# Shaping a minibinder against a rhodanese domain-containing protein

The starting design is a helical minibinder of 77 residues, and the modelling cannot say with any confidence how it sits on its target. That target is a rhodanese domain-containing protein from the Bacteroidota/Chlorobiota group, possibly just one domain of it.

Target sequence: MVASQVVQKLEEEGFKVKISDGGIIAYLHHRTPSRAEIVDAVPELKKCPMGRVEEGVLVEFEDNRFLP

Starting binder: SNANAEIDPATYDRLASEGLDRYEAAGGIIAPSSDSRVIVNAVVADVGRLEGFSDRQKKEFRQNVTVNLKAAKMQNQ

Predicted structure:
Amino acid sequence: MVASQVVQKLEEEGFKVKISDGGIIAYLHHRTPSRAEIVDAVPELKKCPMGRVEEGVLVEFEDNRFLP
Amino acid sequence: SNANAEIDPATYDRLASEGLDRYEAAGGIIAPSSDSRVIVNAVVADVGRLEGFSDRQKKEFRQNVTVNLKAAKMQNQ
């Protein structure tokens, strides 16, 4: 699965997504999503490290796993 | 036996965040100019000792500490 497909799946589930170096930042309207909600939307992210930022969740892709 | 078990990624994220909190509570400085390698090494060693992580678990956990440190730097600066 490539990064563009991850973004598309998240957007289809109602997330806003910004591209970050090495990954993405996932947001929900008026709240921060949980890790579980992100993984439910895109199960392929279940092992990706995640960290909270002010309004969203930084998801870092593992090397080569999501390259085009 | 449990030291070789797969650690749930959500647990790694929580432990990384708590480890960074302890680092700051002990007088550690987290700022955009801080050397991330120094902080990550300290947090991985601290949490790894408390949780009994194997070398493989420490290597996996390092990624979670790195991401959570990046997130902490973004929030505070």
């Amino acid at each position: 699965m490539v990064a563009s497909q991850v973004v598309q799946k998240l957007e289809e589930e109602g997330f806003k997504v910004k591209i970050s170096d090495g990954g993405i930042i996932a947001y929900l309207h008026h709240r921060t999503p949980s890790r579980a909600e992100i993984v439910d939307a895109v199960p392929e992210l279940k092992k990706c490290p995640m960290g909270r930022v002010e309004e969203g969740v930084l998801v870092e892709f593992e090397d080569n796993r999501f390259l085009p | 036996s449990n030291a070789n078990a797969e650690i749930d990624p959500a647990t790694y994220d929580r432990l990384a965040s708590e480890g960074l909190d302890r680092y700051e509570a002990a007088g550690g400085i987290i700022a955009p100019s801080s050397d991330s390698r120094v902080i990550v090494n300290a947090v991985v060693a601290d949490v790894g000792r408390l949780e009994g992580f194997s070398d493989r678990q420490k290597k996996e956990f390092r990624q979670n500490v790195t991401v959570n440190l990046k997130a902490a730097k973004m929030q505070n600066q």

Every structure and outcome here comes from computation rather than measurement. Each step makes a mutation in the binder and compares the result with the parent sequence, the best design up to that point.

## Step 1: Q75R

Q75R, near the end of the binder's helix 3, is predicted to be damaging. It trades a neutral amide for a longer, positive side chain, but neither version has a reliable placement, so contacts cannot explain the loss. Gln75 stays.

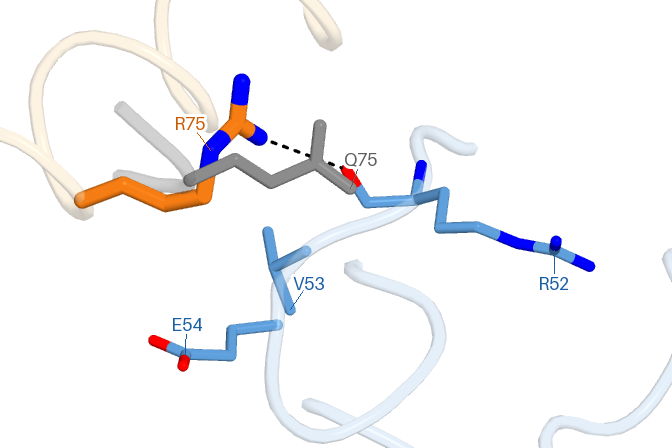
Q75R near target Arg52, Val53 and Glu54, with the old side chain in gray, the new one in orange and target residues in blue. In every panel, a dashed line is a polar contact in that particular model; a bond that most other predictions lack is treated as absent in the text.

## Step 2: N68H

With N68H, also on helix 3, the modelled interaction gets weaker. An imidazole ring replaces a small amide, and the binder's position remains too uncertain to say why that hurts. The parent sequence keeps Asn68.

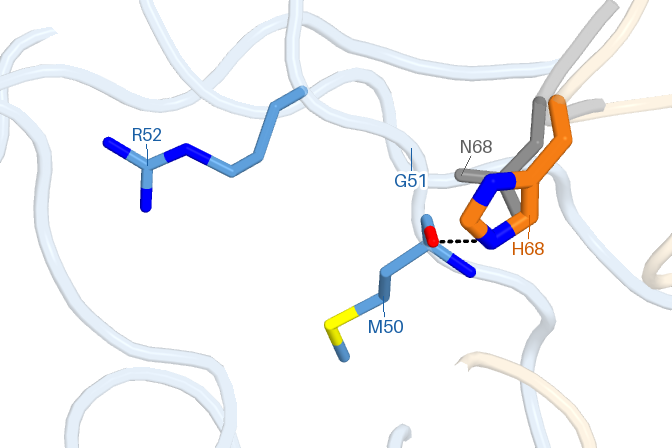
N68H beside target Met50, Gly51 and Arg52.

## Step 3: A71Q

A71Q gives a predicted loss and is dropped. A methyl group on helix 3 becomes a larger, polar side chain, again with no dependable interface to interpret.

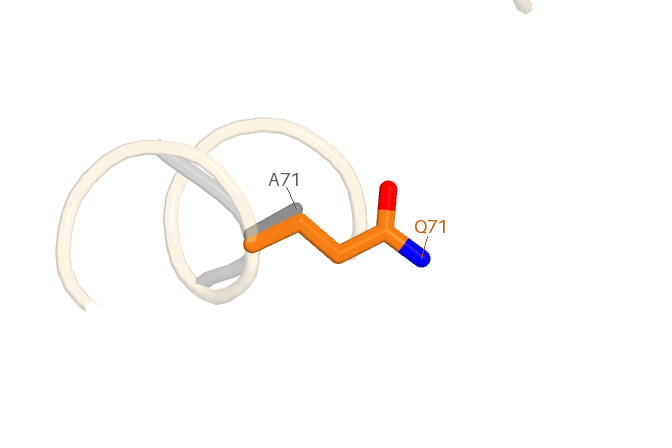
A71Q, with the old binder superposed on the new pose and no target residue near enough to draw.

## Step 4: P9L

P9L, in helix 1, is predicted to bind worse. Leucine removes proline's backbone restraint and adds hydrophobic bulk, but with the docking unresolved, neither effect can be blamed. Pro9 remains.

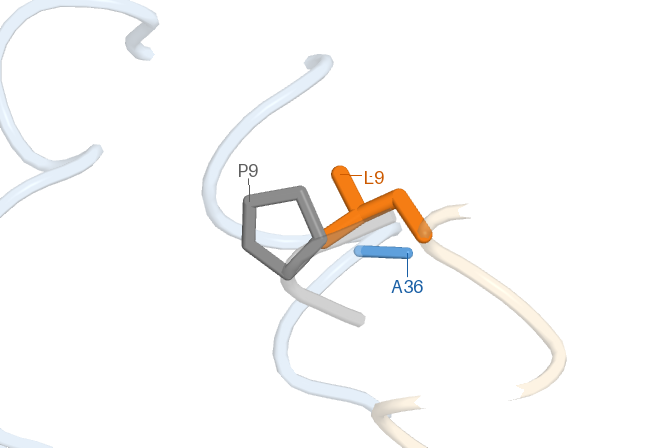
P9L near target Ala36, with the old binder superposed on the new pose.

## Step 5: T66R

T66R is predicted to be advantageous and enters the parent sequence. The binder now takes up a defined position, in which its Arg66, on helix 3, forms a salt bridge with Glu60 on a target strand. Threonine has neither the reach nor the charge for that pairing, which plausibly helps anchor the helix.

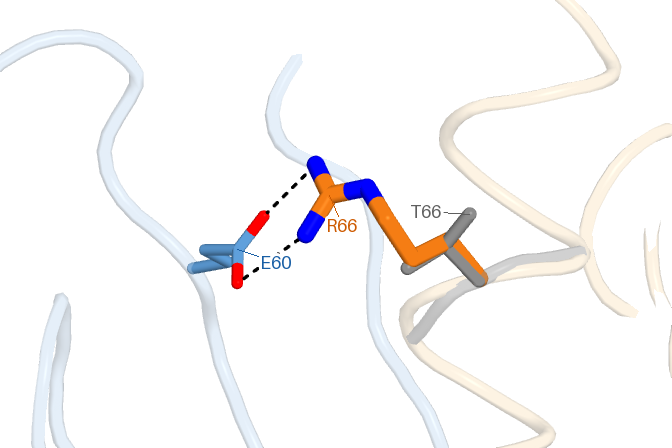
T66R and target Glu60.

## Step 6: D13M

D13M, in helix 1, brings a large predicted loss. The binder's Asp13 forms a salt bridge with Arg35 on a target helix, and both rests against target Met50 and hydrogen-bonds to its backbone. With methionine, the placement becomes uncertain again. A hydrophobic side chain apparently cannot stand in for the carboxylate's polar interactions, and Asp13 is retained.

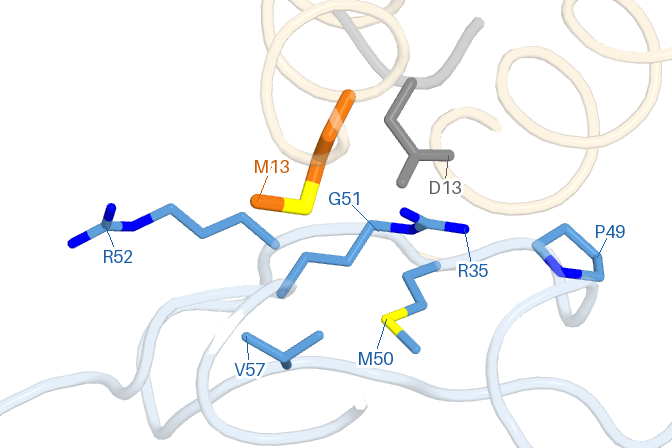
D13M among target residues including Arg35, Pro49 and Met50.

## Step 7: Q75R

On the parent sequence carrying Arg66, Q75R is predicted to boost binding, and it is kept. Gln75 hydrogen-bonds to the backbone of target Arg52 and lies against target Val53. Arg75 preserves both interactions and also leans on Arg52, and that extra contact may outweigh the cost of bringing like charges together. The same mutation is a predicted loss in step 1, which suggests that it pays only once the helix is anchored.

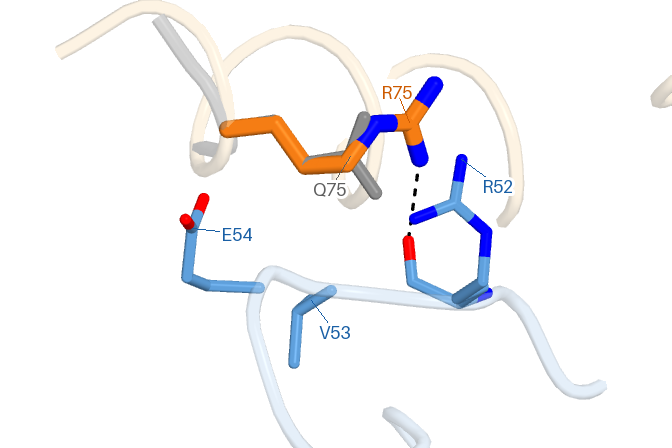
Q75R alongside target Arg52, Val53 and Glu54.

## Step 8: Q63R

The modelled interaction gets stronger with Q63R, which is carried forward. On helix 3, Gln63 only grazes target Pro49, whereas arginine settles against that loop proline and forms a salt bridge with target Glu62. Its long stem and charged tip seem well matched to a nonpolar ring with an acid nearby. Elsewhere, the binder's Pro9 comes into contact with target Lys47.

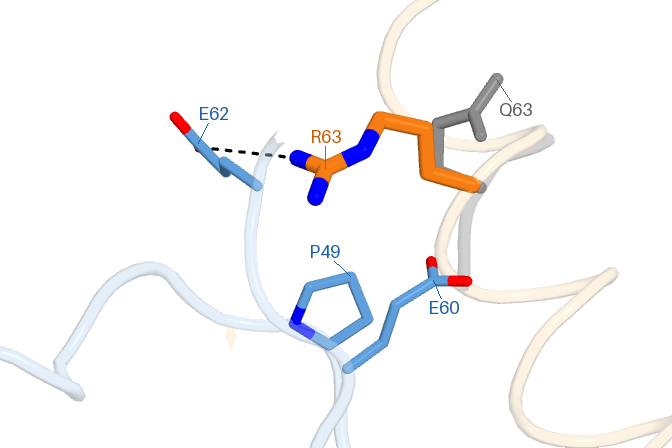
Q63R with target Pro49, Glu60 and Glu62.

## Step 9: R75P

R75P is predicted to be severely damaging and is discarded. Arg75 supplies a hydrogen bond to the target's Arg52 backbone and contact with its Val53, while the proline variant cannot be placed reliably at all. Proline has no hydrogen-bond donor and tends to distort helices, and either could contribute.

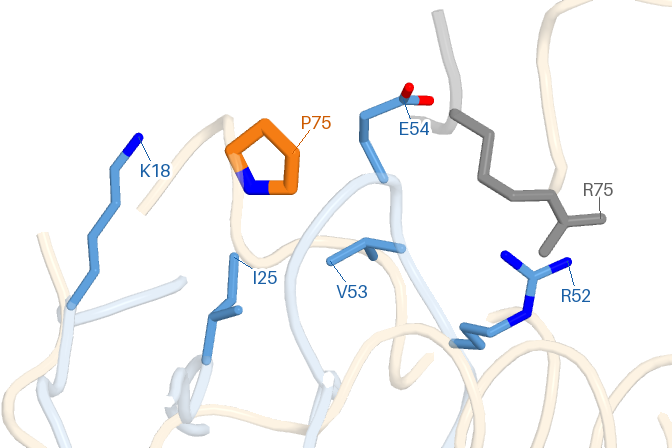
R75P superposed on the earlier design's pose, near target residues including Arg52, Val53 and Glu54.

## Step 10: N76V

N76V is predicted to be tolerated, with essentially no change. Neither asparagine nor valine makes a persistent target contact from this spot at the end of helix 3, which probably explains the indifference. The parent sequence keeps Asn76.

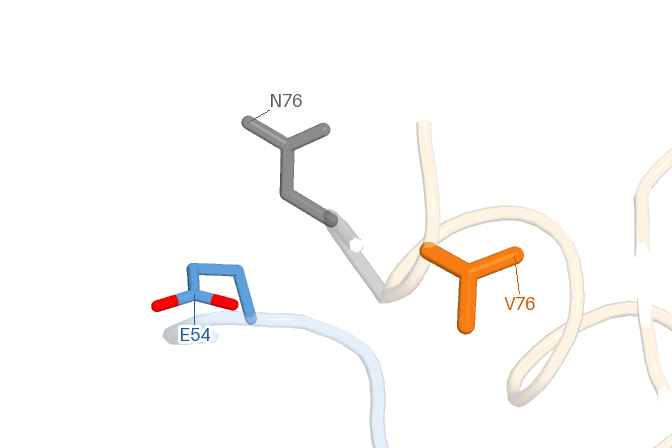
N76V and target Glu54.

## Step 11: A10E

A10E, in helix 1, is predicted to diminish binding and is not kept. Ala10 just brushes target Arg35. Glutamate makes fuller contact with it but forms no salt bridge, despite the complementary charge, and the binder's Arg63 loses touch with target Pro49. The larger side chain may nudge the binder away from a better fit.

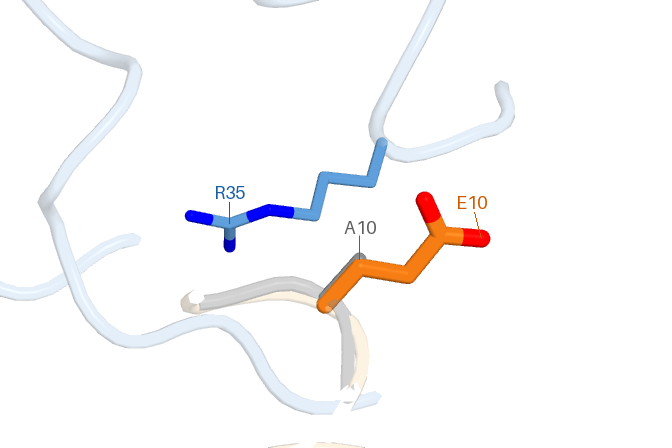
A10E next to target Arg35.

## Step 12: A71I

The modelled interaction gets much weaker with A71I. The binder's Ala71 sits against Gly51 on a target strand, and with isoleucine the defined docking disappears. Glycine lets a helix approach closely, so a branched side chain probably has no room. The predicted loss with glutamine in step 3 fits this reading, although no reliable placement supports it there. Ala71 stays.

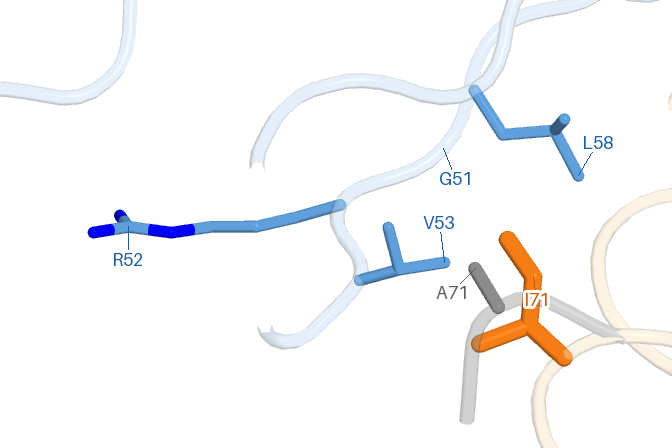
A71I amid target Gly51, Arg52, Val53 and Leu58.

## Step 13: R75N

R75N is predicted to bind worse, so Arg75 remains. Asparagine still touches target Val53, hydrogen-bonds to the backbone of target Glu54 as well as Arg52, and removes the close approach of like charges. These contacts look favorable and do not explain the loss.

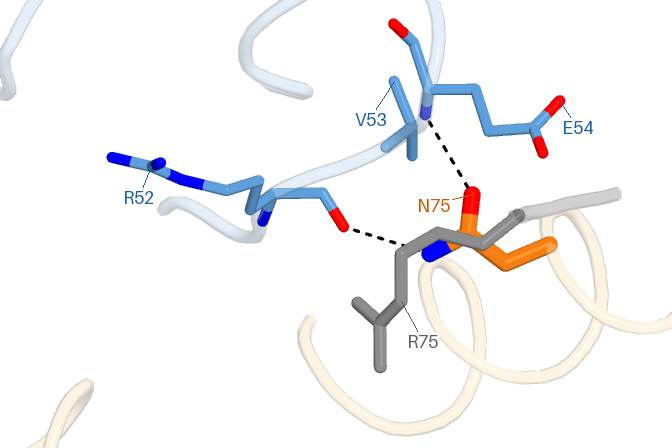
R75N beside target Arg52, Val53 and Glu54.

## Step 14: R75Y

A large predicted loss follows R75Y, and it is set aside. Tyrosine lies against target Glu54, giving up arginine's hydrogen bond to the Arg52 backbone and its contact with Val53. Farther off, the binder's Pro9 parts from target Lys47, and its Arg63 and Asn64 part from target Pro49. The rigid ring may be accommodated only by shifting the whole binder.

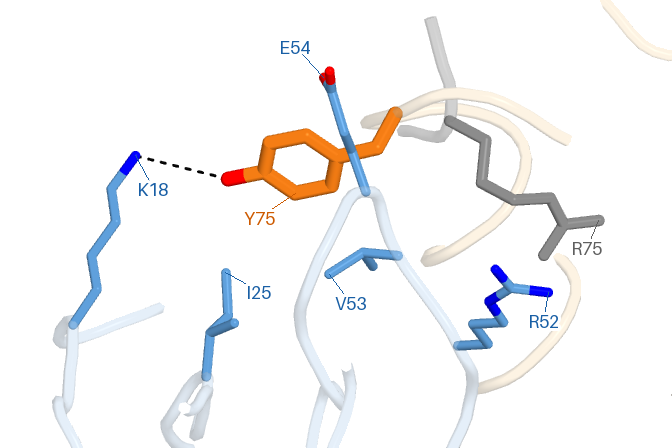
R75Y with target Lys18, Ile25, Arg52, Val53 and Glu54.

## Step 15: N64F

N64F, on helix 3, yields a predicted gain and joins the parent sequence. Both side chains contact target Pro49, so the difference probably lies in the quality of that contact. An aromatic face generally suits a proline ring better than a polar amide does, and it is easier to bury.

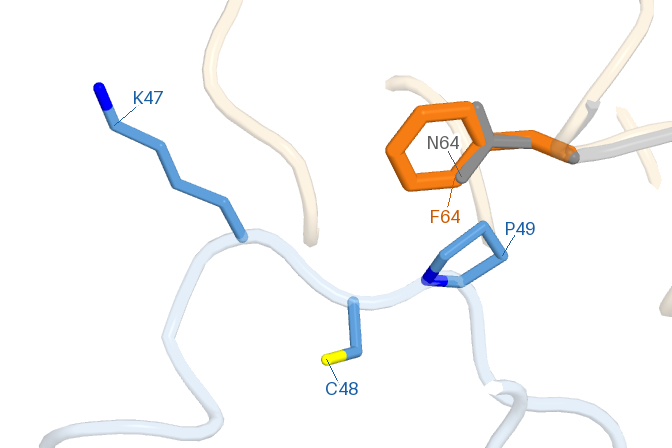
N64F near target Lys47, Cys48 and Pro49.

## Step 16: N68R

N68R is predicted to diminish binding sharply, and Asn68 is retained. Both residues hydrogen-bond to the backbone of target Met50, but the surroundings rearrange. The binder's Phe64 gains contact with target Cys48, while its Asp13 no longer rests against Met50 and its Arg75 draws away from the side chain of target Arg52. Extra bulk in the middle of the interface may unsettle the fit on either side, which would also agree with the histidine result in step 2.

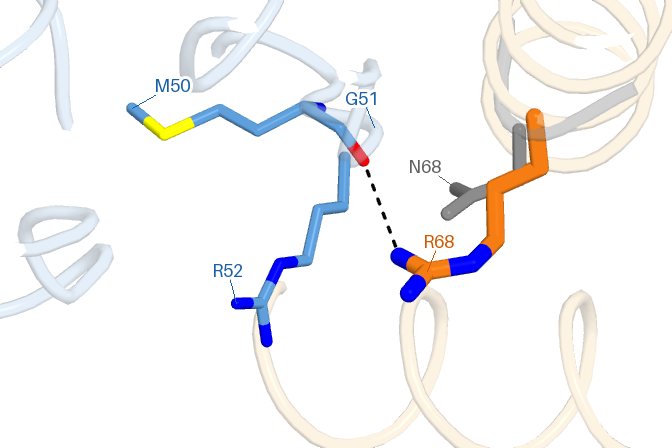
N68R with target Met50, Gly51 and Arg52.

## T66R + Q75R + Q63R + N64F

The best design overall carries T66R + Q75R + Q63R + N64F. It is predicted to bind far better than the start, and its interface is modelled with confidence.

Final binder: SNANAEIDPATYDRLASEGLDRYEAAGGIIAPSSDSRVIVNAVVADVGRLEGFSDRQKKEFRRFVRVNLKAAKMRNQ

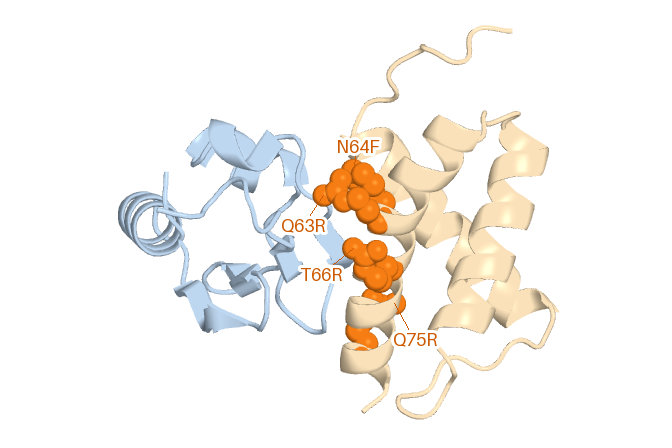
The whole final complex, with the target in pale blue, the binder in pale orange and the side chains that differ from the start as orange spheres.

## What this target wants from a binder

The predictions favor a binder whose helix 3 runs along the target from Pro49 to Val53. They favor long, positive side chains at binder positions 63 and 66, reaching target Glu62 and Glu60 respectively, and an aromatic ring at 64 against target Pro49. In the middle they prefer compact residues, with Asn68 bonding to the target's Met50 backbone and Ala71 lying over its Gly51. At position 75, once Arg66 is present, a long, flexible arginine fares best of the residues tried.

The binder's Val67 meets target Pro49, Met50, Leu58 and Glu60, its Lys70 reaches target Leu58 and the Asp21 backbone, and its Met74 covers target Val53. None of these is varied, so their ideal side chains are unknown. On helix 1, the predictions favor keeping the Asp13 carboxylate for target Arg35 and the Met50 backbone, with Pro9 against target Lys47.

They argue against added bulk at binder positions 68 and 71, methionine at 13, glutamate at 10, and proline, tyrosine or asparagine at 75. They also favor judging a mutation across the whole interface, since a local contact can be kept or improved while distant ones slip.